Fitting a nanobody to the strands of a Ralstonia OmpA family protein

A surface that mixes acidic side chains with small hydrophobic ones poses an awkward problem: a binder has to cover the greasy parts without stranding charges away from water. That was the situation on the strands and neighboring loops of this target, an OmpA family protein from Ralstonia, possibly a single domain of it. The binder was a 113-residue nanobody. All structures and binding outcomes here were computed, and none came from an assay.

Target sequence: MVDLSFAPGSAQLTTAERVKLVRLLEMIKEKWCPLEGVGVSSHVDATEAADAPARAALAKKRADEVVSELKAFGVPSHILYAESDKHVARPLPWTGIVEVEAVGGSYQMPCPSPQNEHGFHVPVGH

Starting nanobody: QVQLQESGGGLVQPGGSLRLSCAASGTNARLNYMGWYRQAPGKERELVASINSRGTTIYAESVEGRFTISRDNVKNTLYLQMNSLKPEDTAMYYCRDLVRGSWGQGTQVTVSS

A model of the two together, with the target as the first chain:
Amino acid sequence: MVDLSFAPGSAQLTTAERVKLVRLLEMIKEKWCPLEGVGVSSHVDATEAADAPARAALAKKRADEVVSELKAFGVPSHILYAESDKHVARPLPWTGIVEVEAVGGSYQMPCPSPQNEHGFHVPVGH
Amino acid sequence: QVQLQESGGGLVQPGGSLRLSCAASGTNARLNYMGWYRQAPGKERELVASINSRGTTIYAESVEGRFTISRDNVKNTLYLQMNSLKPEDTAMYYCRDLVRGSWGQGTQVTVSS
Repeated sequence: MVDLSFAPGSAQLTTAERVKLVRLLEMIKEKWCPLEGVGVSSHVDATEAADAPARAALAKKRADEVVSELKAFGVPSHILYAESDKHVARPLPWTGIVEVEAVGGSYQMPCPSPQNEHGFHVPVGH
Repeated sequence: QVQLQESGGGLVQPGGSLRLSCAASGTNARLNYMGWYRQAPGKERELVASINSRGTTIYAESVEGRFTISRDNVKNTLYLQMNSLKPEDTAMYYCRDLVRGSWGQGTQVTVSS
């Protein structure tokens, strides 16, 4: 799991946060056999936007930006899931964060699941 | 491949309590970032509460202070303790794995006088 921080009101990924994504993706390629899912969860609280529509819009923009980056790095779209909550309770212990979590199997090498062109071992279906 | 099965729904009077359970089973049936959703008739499915792999919880404004999400990583079971239930809490409640995108089949909660 990695936490990506955004400046107040911004949906732009900084270079520092892109480095966190690259590190996560390298760990995934080395350890997951197969990669079963990648979840993106974006939450915006009242400290960043005054009303629920504005909170939802910002949360969605952030989630979409992170999803776009994960796809560009070669995470298959069919195992990539995003959630951007519109009804976040009062101030969170941490704000302006998008959480990224990956899950998969840990077969001993060599992995029976084939790699895609970006190096991820993806499930071959039933 | 993870199967999620909810239980614990039912009919309850306003002000009452229920505890929902979601059992995860199958290959690699470990709990990840998990959530409870609900869908009332004619409405969109909405997030009620979530708990990440570190144990951090988030609640919808409408349920904060009344509902408590928790998890048992030994039993691979997610819980939702629902207290001070109101008629507007009437919905089908679903468990979801937010990393795999998996859904349970749902359990009905009906709050009526």

Numbering runs sequentially along each chain and follows no antibody scheme. Each variant was one substitution in the running best, which was initially the starting nanobody.

1. Asn28→His changed a CDR1 residue that hydrogen-bonded to the target's Glu36. With it in place, the binder was predicted to bind more tightly. The histidine kept that bond and also lay against the target's Gly105, so the ring probably added contact surface without sacrificing the polar interaction. This variant became the running best.

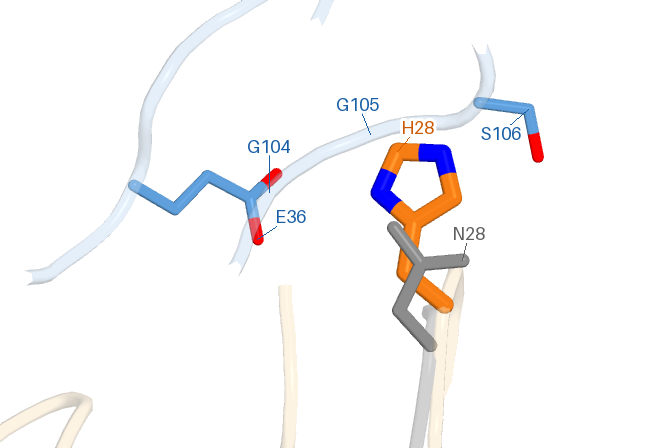
Asn28→His near the target's Glu36, Gly104, Gly105 and Ser106, with the old side chain gray, the new one orange and target residues blue. In every panel, a dashed line is a polar contact in that particular model; the text follows the consensus of the predictions, so the two can differ.

2. Arg54→Tyr, in CDR2, replaced a residue that leaned on the target's Met1 and formed a salt bridge with Asp3. The predicted consequence was that binding worsened greatly. No reliable complex could be modelled. Tyrosine cannot supply a positive charge to pair with Asp3, which was a likely cause, and Arg54 stayed.

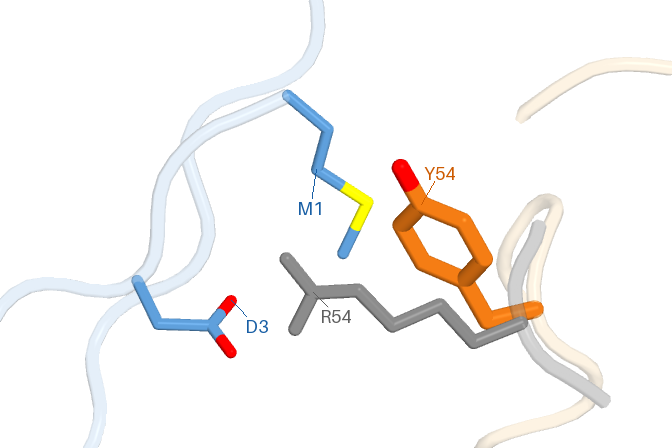
Arg54→Tyr beside the target's Met1 and Asp3.

3. Thr56→Trp altered a CDR2 residue resting against the target's Trp94. Against the running best, it was predicted to make a better binder. The indole also met Trp94, plausibly offering it a broader surface. Elsewhere, the binder's Tyr33 gained contact with His43 and Lys86 but lost its hydrogen bond to Glu99, and its Tyr37 bonded to Asp85. Its Arg54 left Met1, and its Arg96 lost a salt bridge to Glu83, so the gain may not have been purely local. Trp56 was carried forward.

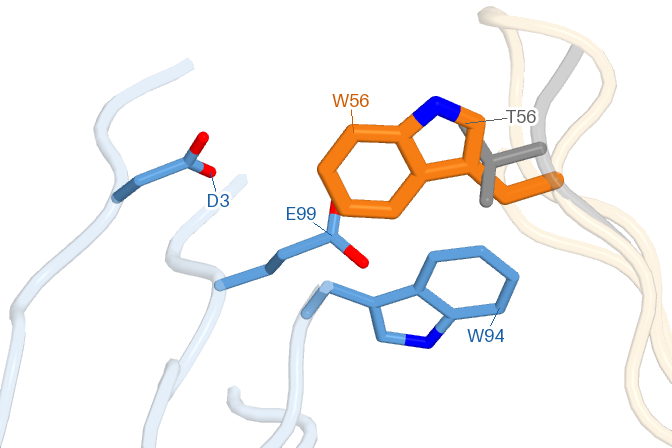
Thr56→Trp with the target's Asp3, Trp94 and Glu99.

4. Val99→Phe changed a CDR3 residue nestled among the target's Val38, Glu101, Ala102 and Val103. With this substitution, the binder was expected to bind more loosely. The ring reached Gly39, Val40 and Ser41 but gave up Val38 and Ala102, while the binder's Tyr33 lost its hold on His43 and Glu99. Phenylalanine was probably too large for the shallow spot that valine filled, and it was dropped.

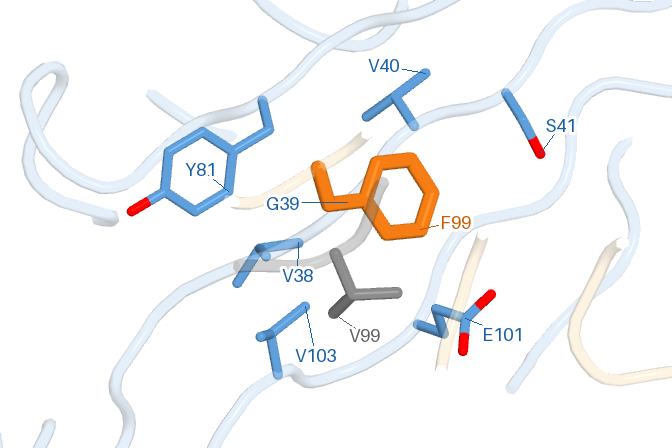
Val99→Phe among the target's Val38, Gly39, Val40, Ser41, Glu101 and Val103.

5. Tyr33→Glu replaced a CDR1 ring that touched the target's Ser41, His43, Lys86 and Glu99 and hydrogen-bonded to His43. Here the prediction was that binding worsened sharply. The variant had no dependable docked arrangement. A carboxylate near the target's Glu99 and Glu101 would presumably be repelled, despite the nearby Lys86. Tyr33 was retained.

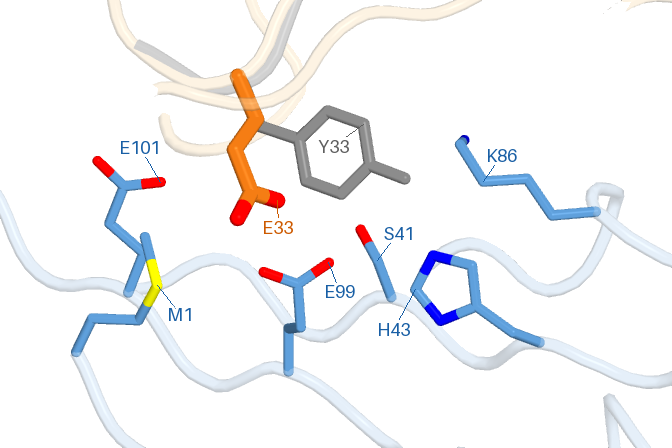
Tyr33→Glu laid onto the earlier design's pose, near the target's His43, Lys86, Glu99 and Glu101.

6. Arg54→Ser removed a side chain that by then formed salt bridges with both Asp3 and Glu99 of the target. Relative to the running best, it was predicted to leave a far poorer binder, whose placement was uncertain. Since a large neutral residue and a small one had both failed here, the missing charge looked like the common cause. The arginine remained.

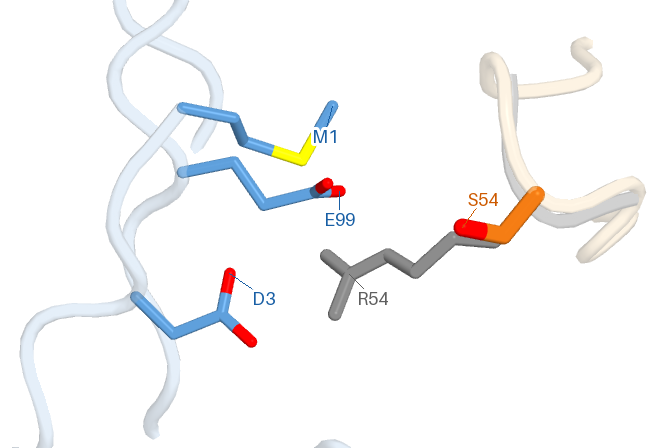
Arg54→Ser laid onto the earlier design's pose, with the target's Met1, Asp3 and Glu99.

7. Asn32→Phe changed a CDR1 residue in contact with the target's Val103. Once it was made, computed binding was much looser. Yet the ring kept Val103 and added Glu101, and the binder's Tyr33 and Trp56 both gained interactions with Glu99. The contacts did not explain the loss, though a hydrophobic ring may have shielded Glu101 from water. The variant was discarded.

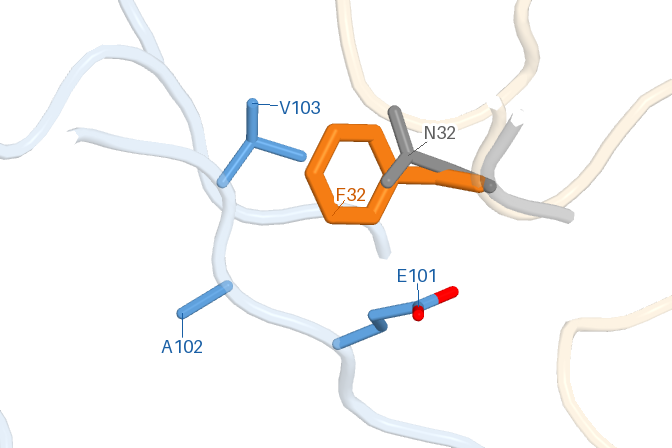
Asn32→Phe next to the target's Glu101, Ala102 and Val103.

8. Arg96→Asp reversed the charge of a CDR3 residue that only grazed the target's Glu83. The modelled consequence was that binding worsened greatly. The aspartate sat close to Glu83, and the binder's Tyr33 lost contact with Glu99, although its Leu47 reached Lys86. Repulsion between the carboxylates was the likely problem, since charges act even without close contact. Arg96 was kept.

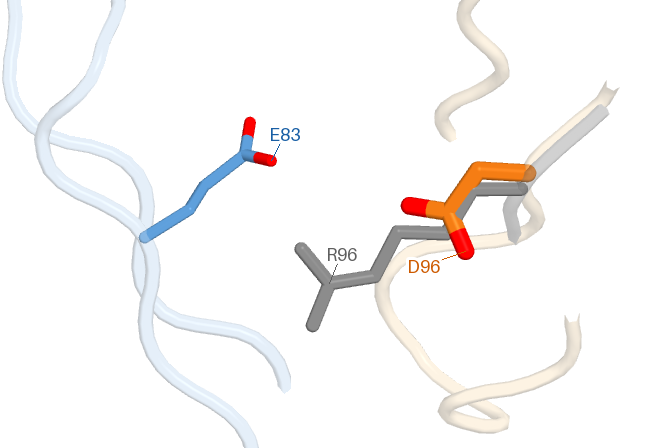
Arg96→Asp opposite the target's Glu83.

9. Asn52→Tyr replaced a CDR2 amide that hydrogen-bonded to the target's Glu99. Against the running best, it was predicted to give a much poorer binder. No convincing complex emerged. Tyrosine can also donate a hydrogen bond, but its hydroxyl lies much farther from the backbone, so it probably overshot the partner and crowded the interface. Asn52 stayed.

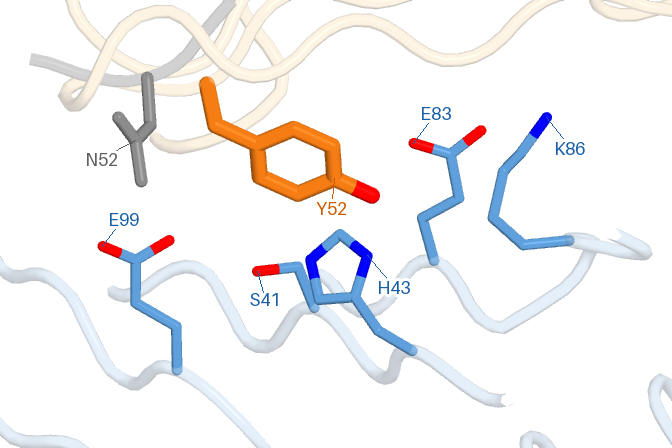
Asn52→Tyr with the target's Ser41, His43, Glu83, Lys86 and Glu99.

10. Tyr33→Ala stripped away the ring that met the target's Ser41, His43, Lys86 and Glu99. With alanine there, the binder was predicted to bind about as before. The methyl group merely brushed Glu101, while the binder's Trp56 picked up Ile97 and Glu99. Either the tyrosine contributed less than its contacts suggested, or Trp56 compensated. The running best was unchanged.

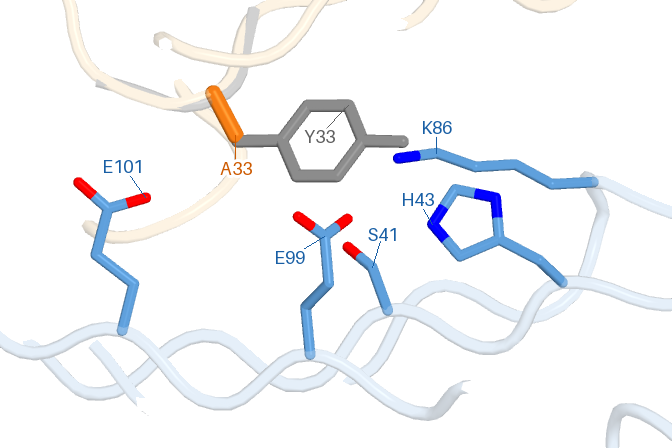
Tyr33→Ala near the target's Ser41, His43, Lys86, Glu99 and Glu101.

11. Ser50→Gly trimmed a CDR2 residue that made only glancing contact with the target's Lys86. The prediction was that binding worsened sharply, and the binder could not be placed reliably. Losing so faint a contact hardly accounted for this. Glycine may instead have loosened the strand that supports CDR2. It was not kept.

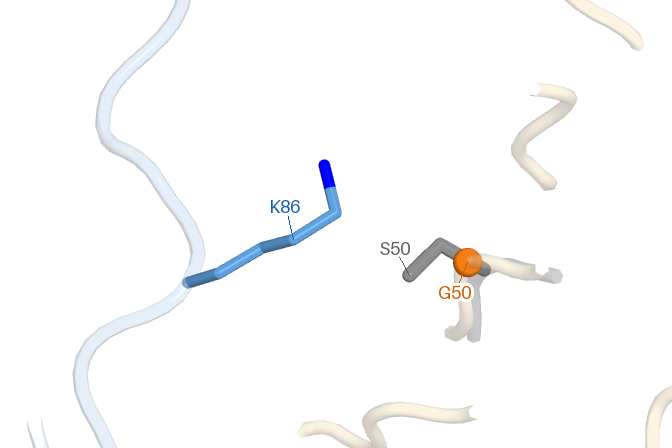
Ser50→Gly beside the target's Lys86.

12. Ser53→Thr added a methyl group to a CDR2 residue just within reach of the target's Met1 and Glu101. Compared with the running best, it was expected to leave a poorer binder. Threonine touched the same residues just as lightly, but the binder's Ile58 lost contact with His43. The branched side chain may have nudged the loop, though the evidence was thin. Ser53 remained.

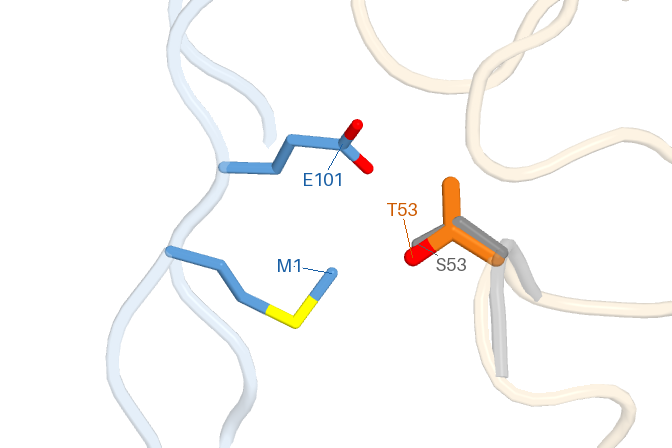
Ser53→Thr with the target's Met1 and Glu101.

13. Tyr33→Trp enlarged the ring lying against the target's Ser41, His43, Lys86 and Glu99. With this change, the binder was predicted to bind far more loosely. Tryptophan met Val40 and Ser41 and made a backbone hydrogen bond with Glu101, leaving the other partners behind. The binder's Tyr37 switched from Asp85 to Glu83, its Arg96 regained Glu83, and its Ile58 moved from Lys86 to Asp85. The extra bulk apparently shifted the whole face, and the variant was set aside.

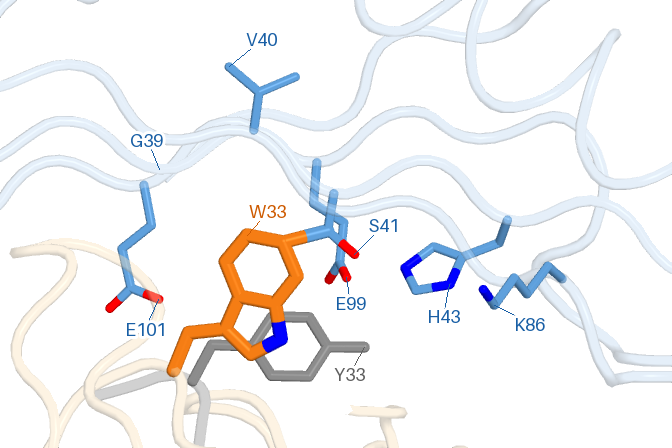
Tyr33→Trp among the target's Val40, Ser41, His43, Lys86, Glu99 and Glu101.

14. Tyr33→Asp put a short acid in place of the tyrosine contacting the target's Ser41, His43, Lys86 and Glu99. The computed consequence was that binding worsened greatly, with no trustworthy pose. Alanine had been tolerated whereas both acids were not, which implicated negative charge more than loss of the ring. Aspartate was not carried forward.

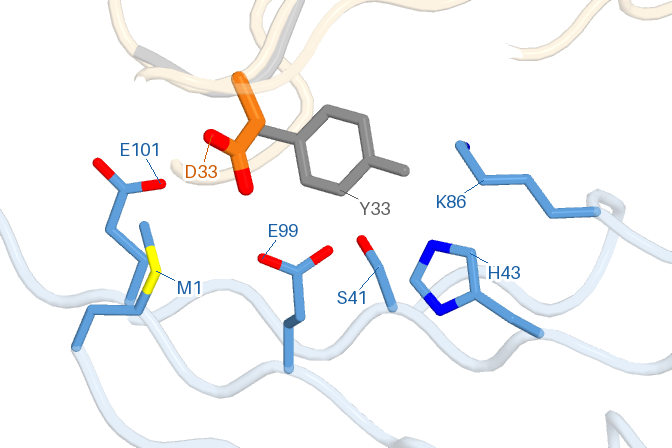
Tyr33→Asp laid onto the earlier design's pose, near the target's His43, Lys86, Glu99 and Glu101.

15. Ser50→Lys placed a long cation where serine had skimmed the target's Lys86. Against the running best, it was predicted to leave binding essentially unchanged. The lysine formed salt bridges with Glu83 and Asp85, but the binder's Tyr37 and Leu47 lost Asp85, and its Tyr33 lost Lys86. The new ion pairs seemed only to replace existing interactions, and burying charges carries its own cost. Ser50 stayed.

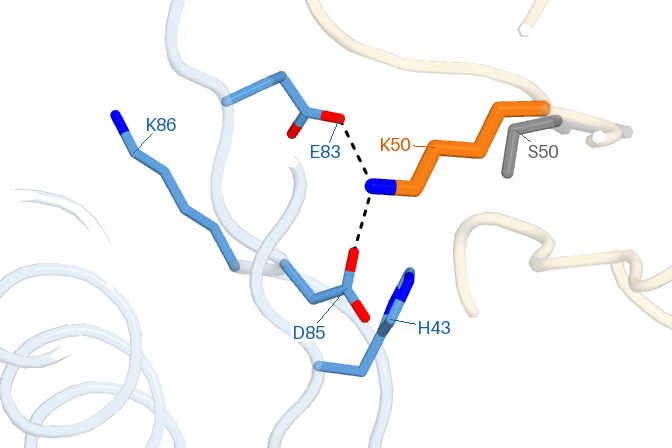
Ser50→Lys with the target's His43, Glu83, Asp85 and Lys86.

16. Arg30→Ile changed a CDR1 residue on the fringe of the target's Trp32 and Val103. With it in place, the binder was expected to bind much as before. Isoleucine made no lasting target contact. The binder's Asn32 and Tyr33 gained hydrogen bonds to Glu101 and Glu99 respectively, while some packing against His43 and Glu83 disappeared. The position was probably peripheral, and Arg30 was retained.

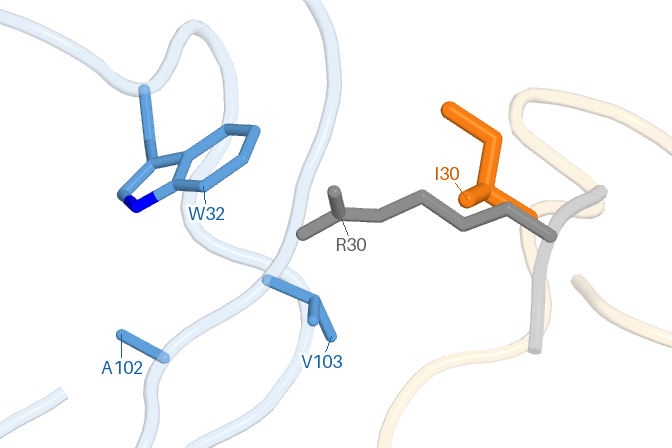
Arg30→Ile near the target's Trp32, Ala102 and Val103.

17. Tyr33→Asn substituted a small amide for the ring touching the target's Ser41, His43, Lys86 and Glu99. Here the prediction was that binding improved. Asparagine hydrogen-bonded to Lys86, and the binder's Trp56 spread onto Ile97 and Glu99, while its Glu64 lost some packing against Arg90. Alanine had allowed the same Trp56 contacts without a gain, so the new hydrogen bond plausibly made the difference. Asparagine offered roughly aspartate's shape without its charge. This variant became the running best.

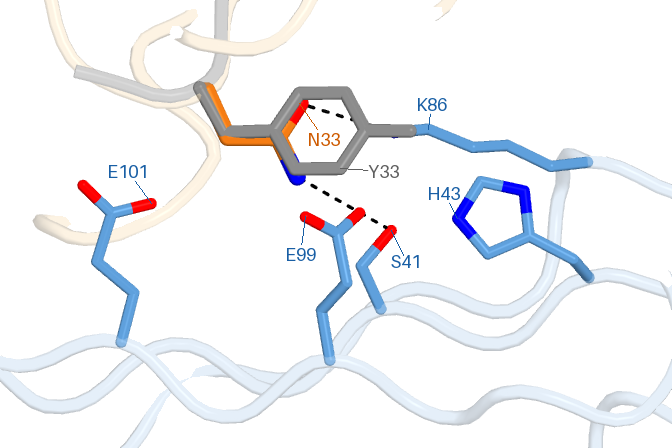
Tyr33→Asn with the target's Ser41, His43, Lys86, Glu99 and Glu101.

18. Val99→Gln replaced the CDR3 valine seated against the target's Val38, Gly39, Glu101, Ala102 and Val103. Against the running best, it was predicted to leave a far poorer binder. No well-defined complex was obtained. A longer, polar side chain likely suited this mostly nonpolar spot badly, and together with the phenylalanine result it suggested a need for something both compact and hydrophobic. Val99 stayed.

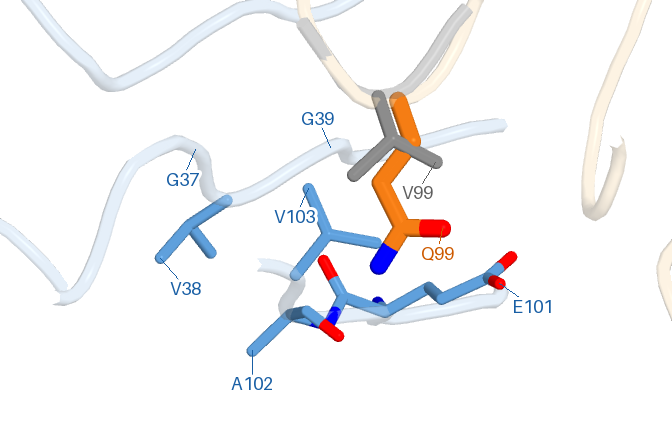
Val99→Gln laid onto the earlier design's pose, among the target's Val38, Gly39, Glu101, Ala102 and Val103.

The best design overall was variant 17, carrying Asn28→His, Tyr33→Asn and Thr56→Trp. It was predicted to bind far better than the starting nanobody, and its interface was modelled with confidence.

Final nanobody: QVQLQESGGGLVQPGGSLRLSCAASGTHARLNNMGWYRQAPGKERELVASINSRGWTIYAESVEGRFTISRDNVKNTLYLQMNSLKPEDTAMYYCRDLVRGSWGQGTQVTVSS

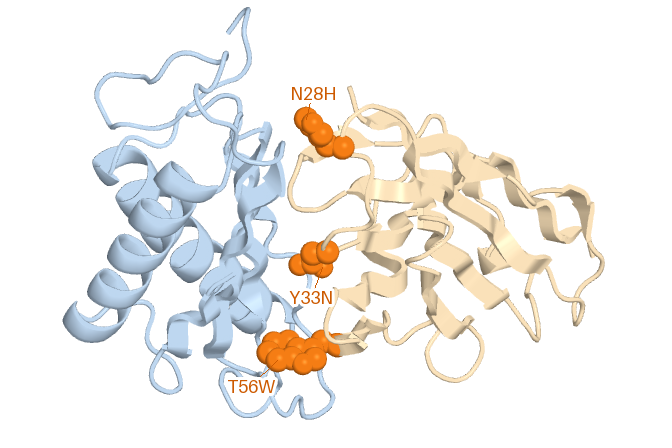
The whole final complex, with the target pale blue, the binder pale orange and the side chains that differ from the start as orange spheres.

For this target, the predictions favored meeting the acids with cations or well-placed hydrogen-bond donors. The binder's Arg54 paired with Asp3 and Glu99, its Asn52 bonded to Glu99, and its His28 bonded to Glu36 while covering Gly105. They also favored hydrophobic groups sized to their sites: a compact valine at binder position 99 against Val38, Ala102 and Val103, and a broad tryptophan at 56 across Trp94 and Ile97. At binder position 33, a small neutral amide that could reach the target's Lys86 did best.

Other binder contacts supported the final model but were never varied. These included Arg100 with Glu36, Tyr37 and Leu47 with Asp85, Leu98 with Glu83, Ile58 with Lys86 and Leu92, and Glu64 with Arg90.

The predictions argued against acids at binder positions 33 and 96, neutral replacements at 54, glycine at 50, a long polar side chain at 99, and added bulk at 32, 33, 52, 53 and 99. Extra contacts, even salt bridges, were no guarantee of better predicted binding, particularly when they displaced interactions the binder already had.